# Side-chain swaps in a minibinder against CheW

A surface that mixes greasy side chains, exposed backbone and charged groups asks a binder to bury nonpolar area without leaving polar atoms stranded. This site on the chemotaxis protein CheW, from Burkholderiales, poses that problem across strands, loops and a helix. The binder is a helical protein of 88 residues.

Target sequence: MKLAQGILCGSWALAFPFDWARQIVDSFELSPIPKAPIWLLGGANVDGNIVPVIDLRVYLGDSTASKTQHQRLLIGGLSATQSSADTTGDAIAIAFEGLPQQLGYEPQTLTYADVLPARLRELCVGVGKNAAGHEFLEIDAERLLAALSDELSRA

Starting binder: GIDDLLAALRRAAPDELTESRVESLRTQLERIRSGEIKGIQARVVIFLFHDRYVDGGSPESAREIFDAQEALFADKPEVLAAVRRFRQ

The predicted pose of the binder on its target:
Amino acid sequence: MKLAQGILCGSWALAFPFDWARQIVDSFELSPIPKAPIWLLGGANVDGNIVPVIDLRVYLGDSTASKTQHQRLLIGGLSATQSSADTTGDAIAIAFEGLPQQLGYEPQTLTYADVLPARLRELCVGVGKNAAGHEFLEIDAERLLAALSDELSRA
Amino acid sequence: GIDDLLAALRRAAPDELTESRVESLRTQLERIRSGEIKGIQARVVIFLFHDRYVDGGSPESAREIFDAQEALFADKPEVLAAVRRFRQ
């Protein structure tokens, strides 16, 4: 059984590995970044770490493009535990609205990847269900970080 | 090094850089220099310096900060390229 943090990003229910994405921040000050793509909302100071704040809804091309005030951040990559010096990775904050769901699930193979937006398909490694039977798309943290970094370097 | 960049930032924005903010910036700069952060997070750290302290300052202050950043990251090609692109 895997553990995850589940959040809603526009029309998508996404699950992030719990050992990567444990912290939720309810209060933060967003600092805008000049010339940033629209999915990069800015930077925030989280426990002394300056992390990028990502609007995944916008990154994934969700048509609900009205500017919303994001109320919470899901922090990924600020683990207190390091696996080794060679595997240290960047941290990010994923802005979202509503309440997170802590999920325990058995991963299933994603059978409908063909109908997902290309950016989401690149990130998904599986699917899980919450206790109510609602599906959450399992997101690979390393793929997410690589995709965002590559997109920003091309700008 | 890092001390030169922090000194330049303090000269450009003396009222904004409290001791705790300086130590936070020092920590982030050390993590970029060591290679601990090198992707989107490193990029964001660099860009926040430019927005907050470079664009709001004098041309002399901006030049001083850019020169310190280029010296600090001379051996980090991707970070250096980002600094130089923003300097343009």
């Amino acid at each position: 059984m895997k553990l995850a943090q589940g959040i809603l990003c526009g029309s998508w229910a996404l699950a992030f590995p719990f050992d990567w994405a444990r912290q939720i921040v309810d209060s933060f000050e967003l600092s805008p970044i000049p010339k940033a793509p629209i999915w990069l909302l800015g930077g925030a100071n989280v426990d002394g770490n300056i992390v990028p704040v990502i609007d995944l809804r916008v990154y994934l091309g969700d048509s609900t493009a009205s500017k919303t005030q994001h109320q919470r951040l899901l922090i990924g990559g600020l683990s207190a535990t390091q696996s080794s010096a060679d595997t240290t990775g960047d941290a990010i904050a994923i802005a979202f609205e509503g309440l997170p769901q802590q999920l325990g699930y058995e991963p299933q193979t994603l059978t409908y990847a063909d109908v997902l937006p290309a950016r989401l398909r690149e990130l998904c490694v599986g699917v899980g269900k919450n206790a109510a039977g609602h599906e959450f798309l399992e997101i690979d943290a390393e793929r997410l970080l690589a995709a965002l970094s590559d997109e920003l370097s091309r700008a | 090094g890092i001390d030169d960049l922090l000194a330049a930032l303090r000269r450009a924005a003396p009222d904004e850089l409290t001791e705790s903010r300086v130590e936070s910036l020092r920590t982030q700069l050390e993590r970029i220099r060591s290679g601990e952060i090198k992707g989107i997070q490193a990029r964001v750290v660099i860009f926040l310096f430019h927005d907050r302290y470079v664009d709001g300052g004098s041309p002399e202050s901006a030049r001083e900060i850019f020169d310190a950043q280029e010296a600090l990251f001379a051996d980090k090609p991707e970070v250096l390229a980002a600094v130089r692109r923003f300097r343009q």

Every structure here, and every gain, loss or neutral effect, is a computational estimate rather than a measurement.

At the start, the binder's third helix supplies much of the interface, facing target residues that include Ile33, Ile50, Pro52 and Leu152. The loop before it runs past target Asp90, and the second helix reaches target Gly48 and Asn49. Each variant is made from the best design so far and compared with it.

## 1. Q41E

Q41E, in the third helix, is predicted to impair binding. Binder Gln41 hydrogen bonds to the backbone of target Ile50 and Ala91 and lies against Val51, Pro52 and Asp90. With glutamate, the model cannot place the binder reliably. The swap keeps the shape but removes the amide's hydrogen bond donor and brings negative charge near target Asp90, either of which could explain the loss. Gln41 stays.

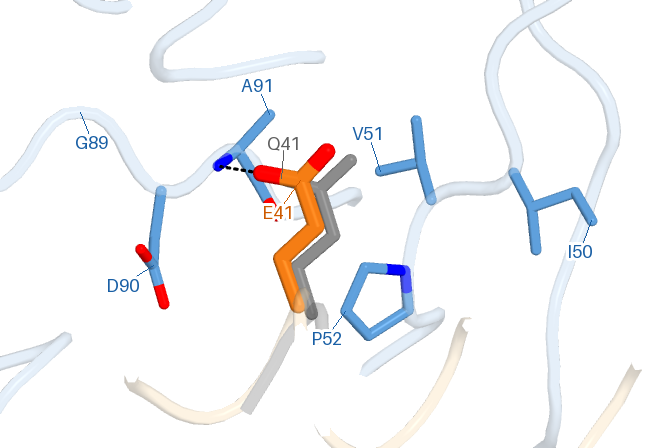
Q41E near target Ile50, Pro52, Asp90 and Ala91, with the old side chain in gray, the new one in orange and target residues in blue. Each close-up shows one of several predicted models, with close polar atoms joined by dashes; a bond that most other predictions lack is treated as absent in the text.

## 2. E16L

With E16L, the binder is more likely to bind, by the model. Neither glutamate nor leucine at this loop position makes lasting contact with the target, so the contacts do not explain the gain. An effect within the binder itself is possible. Leu16 is carried forward.

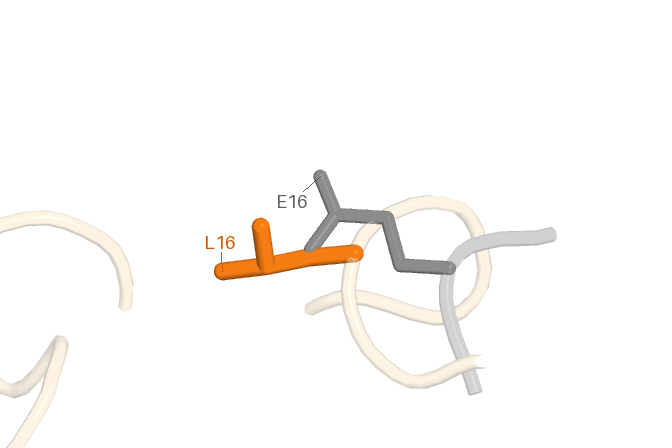
E16L, with no target residue near enough to be drawn.

## 3. L48K

L48K is predicted to destabilize the complex. From the third helix, binder Leu48 covers target Ser31, Ile33 and Ile50, whereas lysine keeps only Ile50. A branched hydrocarbon probably suits this largely nonpolar patch better than a flexible chain whose charged tip needs water. Leu48 is retained.

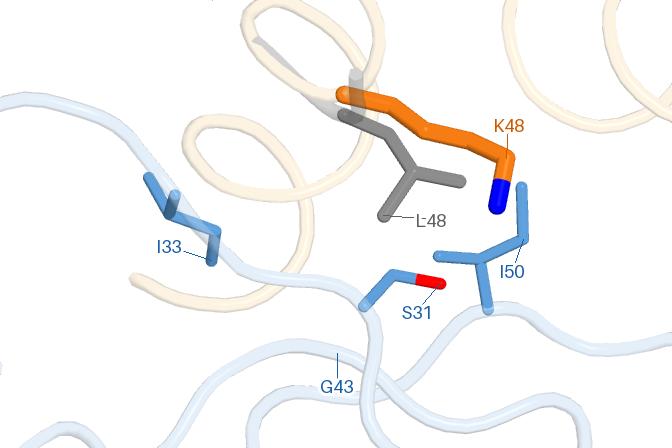
L48K beside target Ser31, Ile33 and Ile50.

## 4. R43Q

R43Q is expected to enhance affinity. Binder Arg43, in the third helix, rests against target Leu152. Glutamine preserves that contact and adds a hydrogen bond to target Ser153, so the shorter, neutral amide seems a better match for this helix face.

Elsewhere, binder Phe47 gains contact with target Leu152, and binder Glu78 hydrogen bonds to target Ser149, though it also approaches the like-charged Asp150. Binder Ile37 loses contact with target Asp90. Gln43 joins the best design so far.

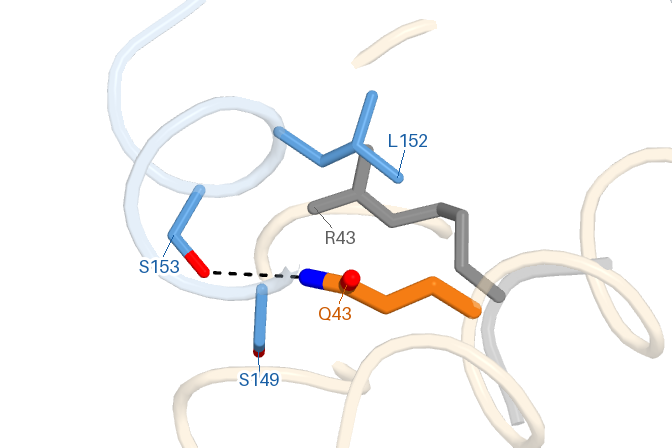
R43Q facing target Ser149, Leu152 and Ser153.

## 5. Q41F

The model predicts that Q41F strongly destabilizes the complex. No dependable binding arrangement emerges. A phenyl ring cannot replace the hydrogen bonds from binder Gln41 to the backbone of target Ile50 and Ala91, and it needs more room. Together with the glutamate result, this suggests that the position depends on a neutral amide able to donate hydrogen bonds. The swap is dropped.

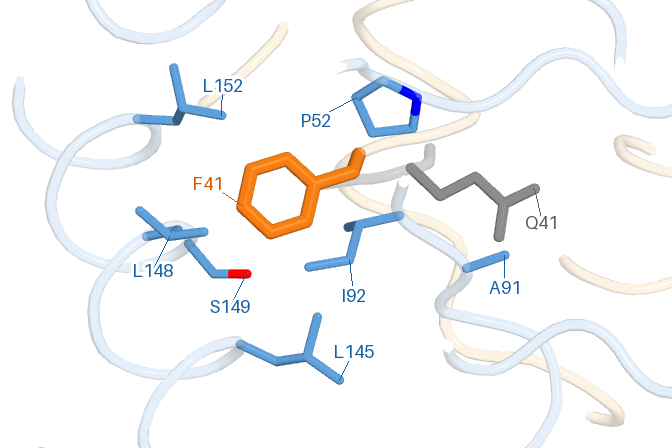
Q41F with target Pro52, Ala91, Ile92, Leu148 and Leu152.

## 6. Q43G

Q43G is expected to reduce affinity sharply. Glycine gives up the hydrogen bond to target Ser153 and only grazes Leu152. Binder Ile40 also loses its contacts with target Ser149 and Leu152, and binder Glu78 its hydrogen bond to that serine. The gain from replacing arginine therefore seems to involve more than shedding bulk. Glycine may also loosen the binder's helix. Gln43 remains.

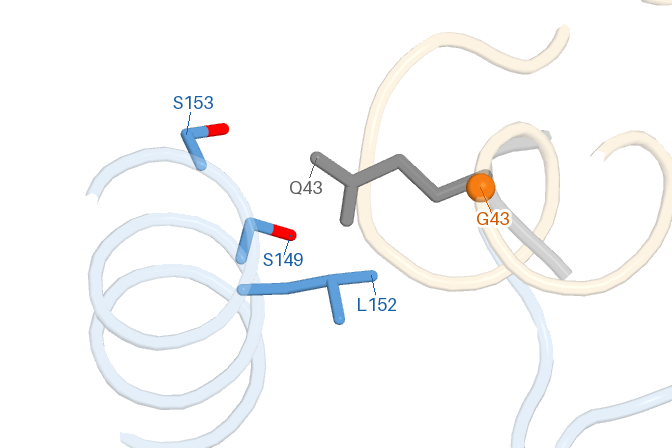
Q43G opposite target Ser149, Leu152 and Ser153.

## 7. I40Y

I40Y is predicted to be severely damaging. Binder Ile40, at the start of the third helix, nestles among target Trp39, Pro52, Leu148, Ser149 and Leu152, while its backbone hydrogen bonds to Asp90. Tyrosine leaves the binder's placement uncertain. Its ring may be too large for this mostly hydrophobic pocket, and its hydroxyl would be costly to bury. Ile40 is kept.

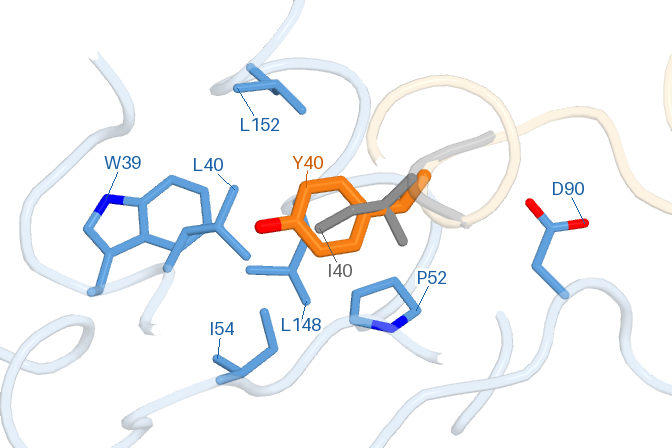
I40Y among target Trp39, Pro52, Leu148 and Leu152.

## 8. Q28Y+F47L

Together, Q28Y+F47L are predicted to improve binding. In the second helix, binder Gln28 by now only brushes target Gly48 and Ile50. Tyrosine hydrogen bonds to the backbone of both and lies against Asn49 and Ile50. In the third helix, binder Leu47 touches target Ile33 and Leu152, as phenylalanine does.

Binder Ile40 loses contact with target Trp39, and binder Glu78 loses its hydrogen bond to target Ser149. This variant alone cannot divide the credit between the swaps, and both are carried forward.

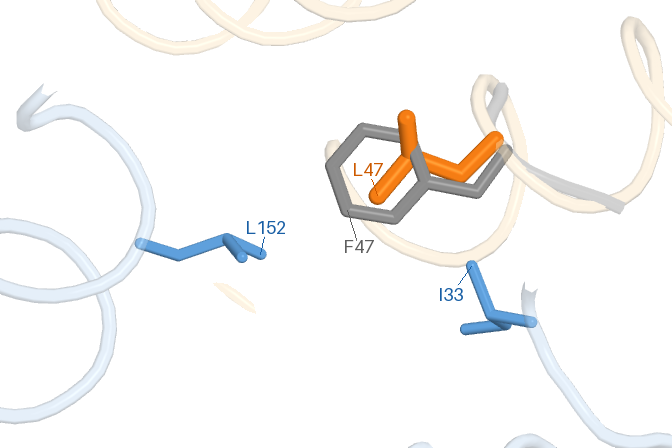
F47L, one of the paired swaps, beside target Ile33 and Leu152.

## 9. A81G

A81G is predicted to be tolerated, with little net change. Removing this methyl group from the fifth helix nearly erases a contact with target Ser153. Backbone hydrogen bonds from binder Lys38, Ile40 and Gln41 to target Asp90 also disappear. Meanwhile, binder Lys38, Gln43 and Arg85 find the backbone of target Gly89, Ser149 and Glu151, respectively, which may compensate. Ala81 stays.

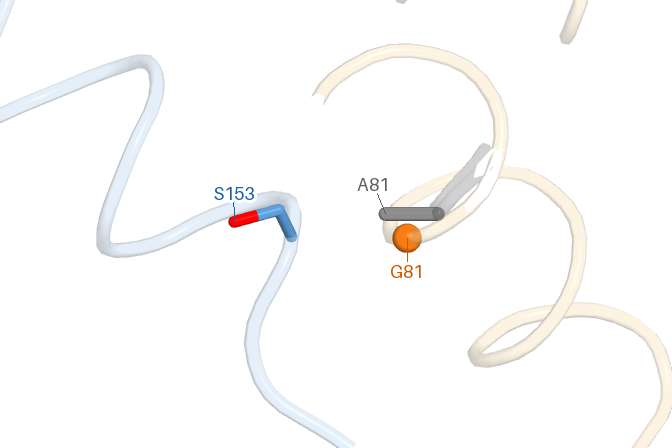
A81G next to target Ser153.

## 10. F49M

F49M is predicted to stabilize the complex. Although it belongs to the third helix, binder residue 49 has no persistent target contact in either form. Binder Ile40 regains target Trp39, while binder Leu47 loses target Leu152 and binder Arg31 loses its hydrogen bond to target Asn49. These mixed changes offer no clear explanation, though flexible methionine might let the helix settle differently. Met49 is adopted.

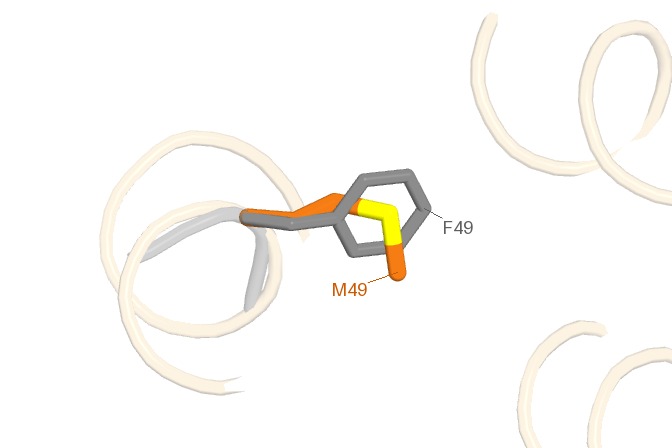
F49M, with no target residue within drawing range.

## 11. K76R

By the model, K76R makes the binder less likely to bind. This loop swap preserves the positive charge, and neither side chain engages the target consistently. Binder Arg85 loses a hydrogen bond to the backbone of target Ala155, while binder Gln43 gains one to that of target Ser149. The cause of the decline is unclear, and Lys76 is retained.

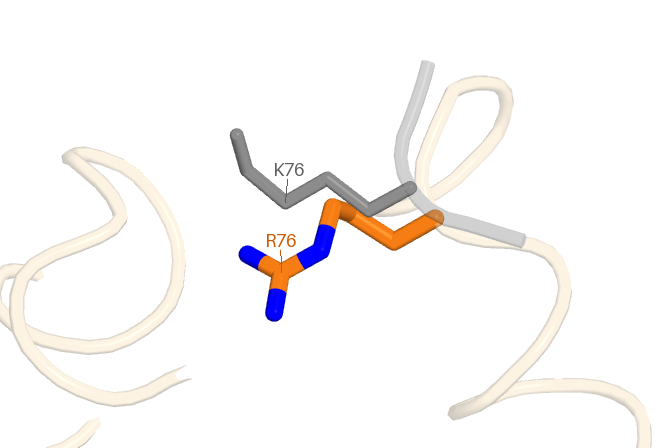
K76R, too far from the target for any of its residues to appear.

## 12. I40F

Predicted binding is impaired by I40F. Phenylalanine keeps the pocket contacts of isoleucine and reaches further, to target Ile54 and Ile92. However, the backbone hydrogen bond to target Asp90 goes, as does the contact between binder Val44 and target Ile33. The ring may fill the pocket at the cost of displacing the helix. Tyrosine's larger penalty fits an added cost for its hydroxyl. Ile40 remains.

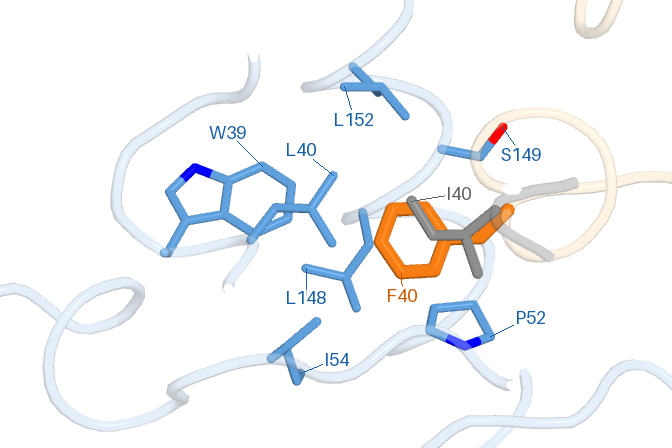
I40F surrounded by target Trp39, Pro52, Ile54, Leu148 and Leu152.

## 13. E36V

E36V is expected to leave affinity about the same. In the loop before the third helix, binder Glu36 skims target Thr88 and Gly89, and valine makes similarly faint contact with Gly89 and Asp90. Neither charge nor hydrophobicity seems to matter much at this edge. The swap is not kept.

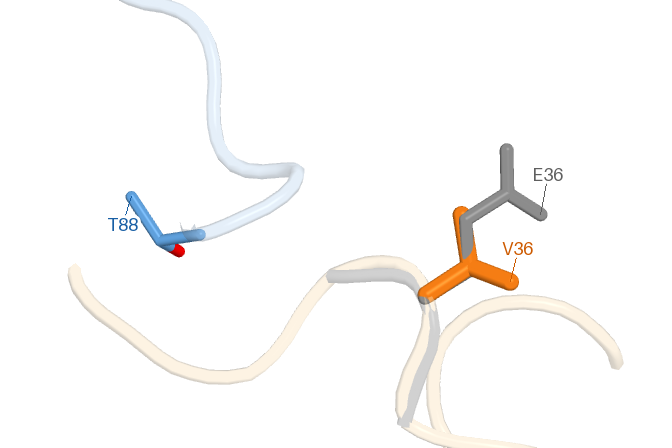
E36V near target Thr88.

## 14. R85Y

For R85Y, the model predicts no appreciable change in binding. From the fifth helix, binder Arg85 hydrogen bonds to the backbone of target Lys35, Leu152 and Ala155. Tyrosine keeps only the bond to Lys35, but adds packing against Lys35 and Ala36 to that with Leu152 and Ala155. Binder Leu47 also regains target Leu152. Extra packing plausibly offsets the lost hydrogen bonds, and Arg85 stays.

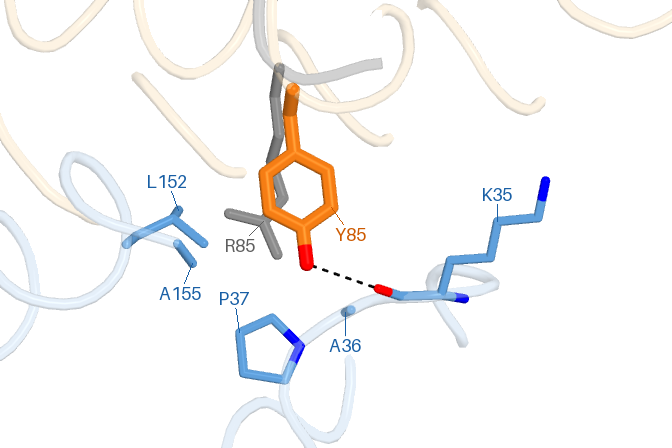
R85Y with target Lys35, Ala36, Leu152 and Ala155.

## 15. L47F

Restoring the original residue with L47F is predicted to be damaging. Phenylalanine touches target Leu152 as well as Ile33, but binder Leu48 loses target Ser31, and binder Arg85 loses its hydrogen bonds to the backbone of target Lys35 and Ala155. The larger ring may disturb the surrounding fit. This isolates a preference for leucine in the current background, so Leu47 is kept.

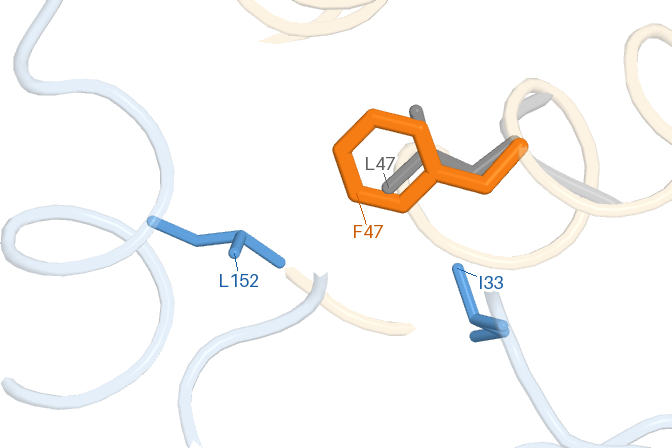
L47F alongside target Ile33 and Leu152.

## 16. Y28I

Y28I is predicted to be tolerated, neither helping nor hurting much. Isoleucine forfeits the hydrogen bonds to the backbone of target Gly48 and Ile50, keeping only slight contact with Ile50. Binder Leu47 gains target Leu152, and the backbone of binder Gly39 releases target Asp90. Tyrosine's contacts thus appear dispensable, hinting that F47L contributes more to their joint gain. Tyr28 remains in place.

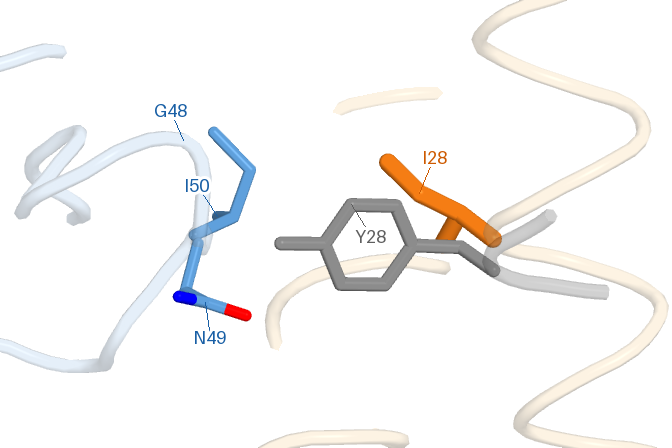
Y28I facing target Gly48, Asn49 and Ile50.

## 17. S24T+V45I

S24T+V45I leaves the predicted stability of the complex essentially unchanged. Binder residue 24, in the second helix, makes no regular target contact either way. In the third helix, binder Ile45 meets target Ile50 just as valine does, so its extra carbon finds no new partner. The backbones of binder Lys38 and Gln41 lose hydrogen bonds to target Asp90, and binder Arg85 loses its bond to target Ala155, without an evident net cost. Neither swap is adopted.

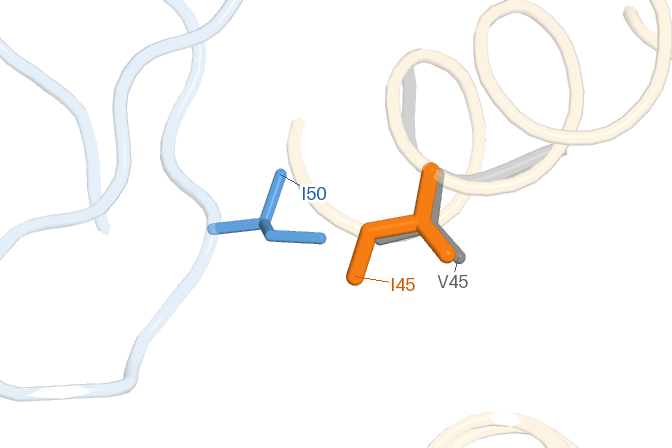
V45I, one of the paired swaps, against target Ile50.

## The resulting design

The best design overall is variant 10, carrying E16L+Q28Y+R43Q+F47L+F49M. It is predicted to bind far better than the starting design, and its interface is modelled with confidence.

Final binder: GIDDLLAALRRAAPDLLTESRVESLRTYLERIRSGEIKGIQAQVVILLMHDRYVDGGSPESAREIFDAQEALFADKPEVLAAVRRFRQ

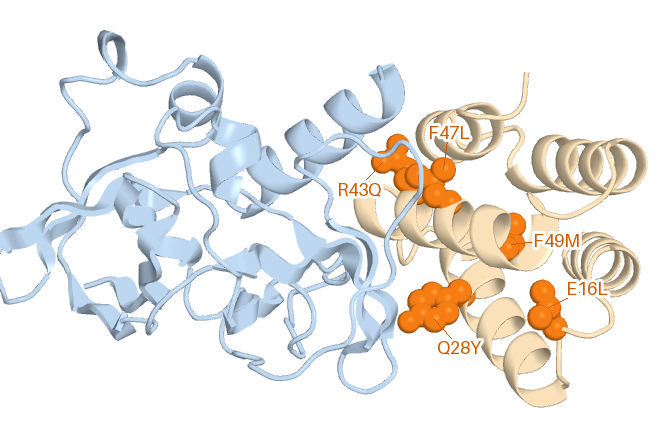
The whole final complex, with the target in pale blue, the binder in pale orange and side chains that differ from the start as orange spheres.

## What this target wants

The predictions favor an interface carried by the binder's third helix. Position 40 suits a branched aliphatic residue, isoleucine, in the pocket lined by target Trp39, Pro52, Leu148 and Leu152. Position 41 suits glutamine, which hydrogen bonds to the backbone of target Ile50 and Ala91. Glutamine is also favored at 43, where it reaches target Ser149 and Ser153 while lying against Leu152.

Leucines at 47 and 48, supported by Val44 and Val45, cover the nonpolar surface around target Ile33 and Ile50. Binder positions 28, 36, 81 and 85 look more permissive. Away from the contacts, the model prefers binder Leu16, Met49 and Lys76, for reasons that remain uncertain.

The predictions argue against aromatic rings at 40, 41 and 47, glutamate at 41, glycine or arginine at 43, and lysine at 48. They favor side chains that fit without disturbing their neighbors, even when a larger one would touch more of the target.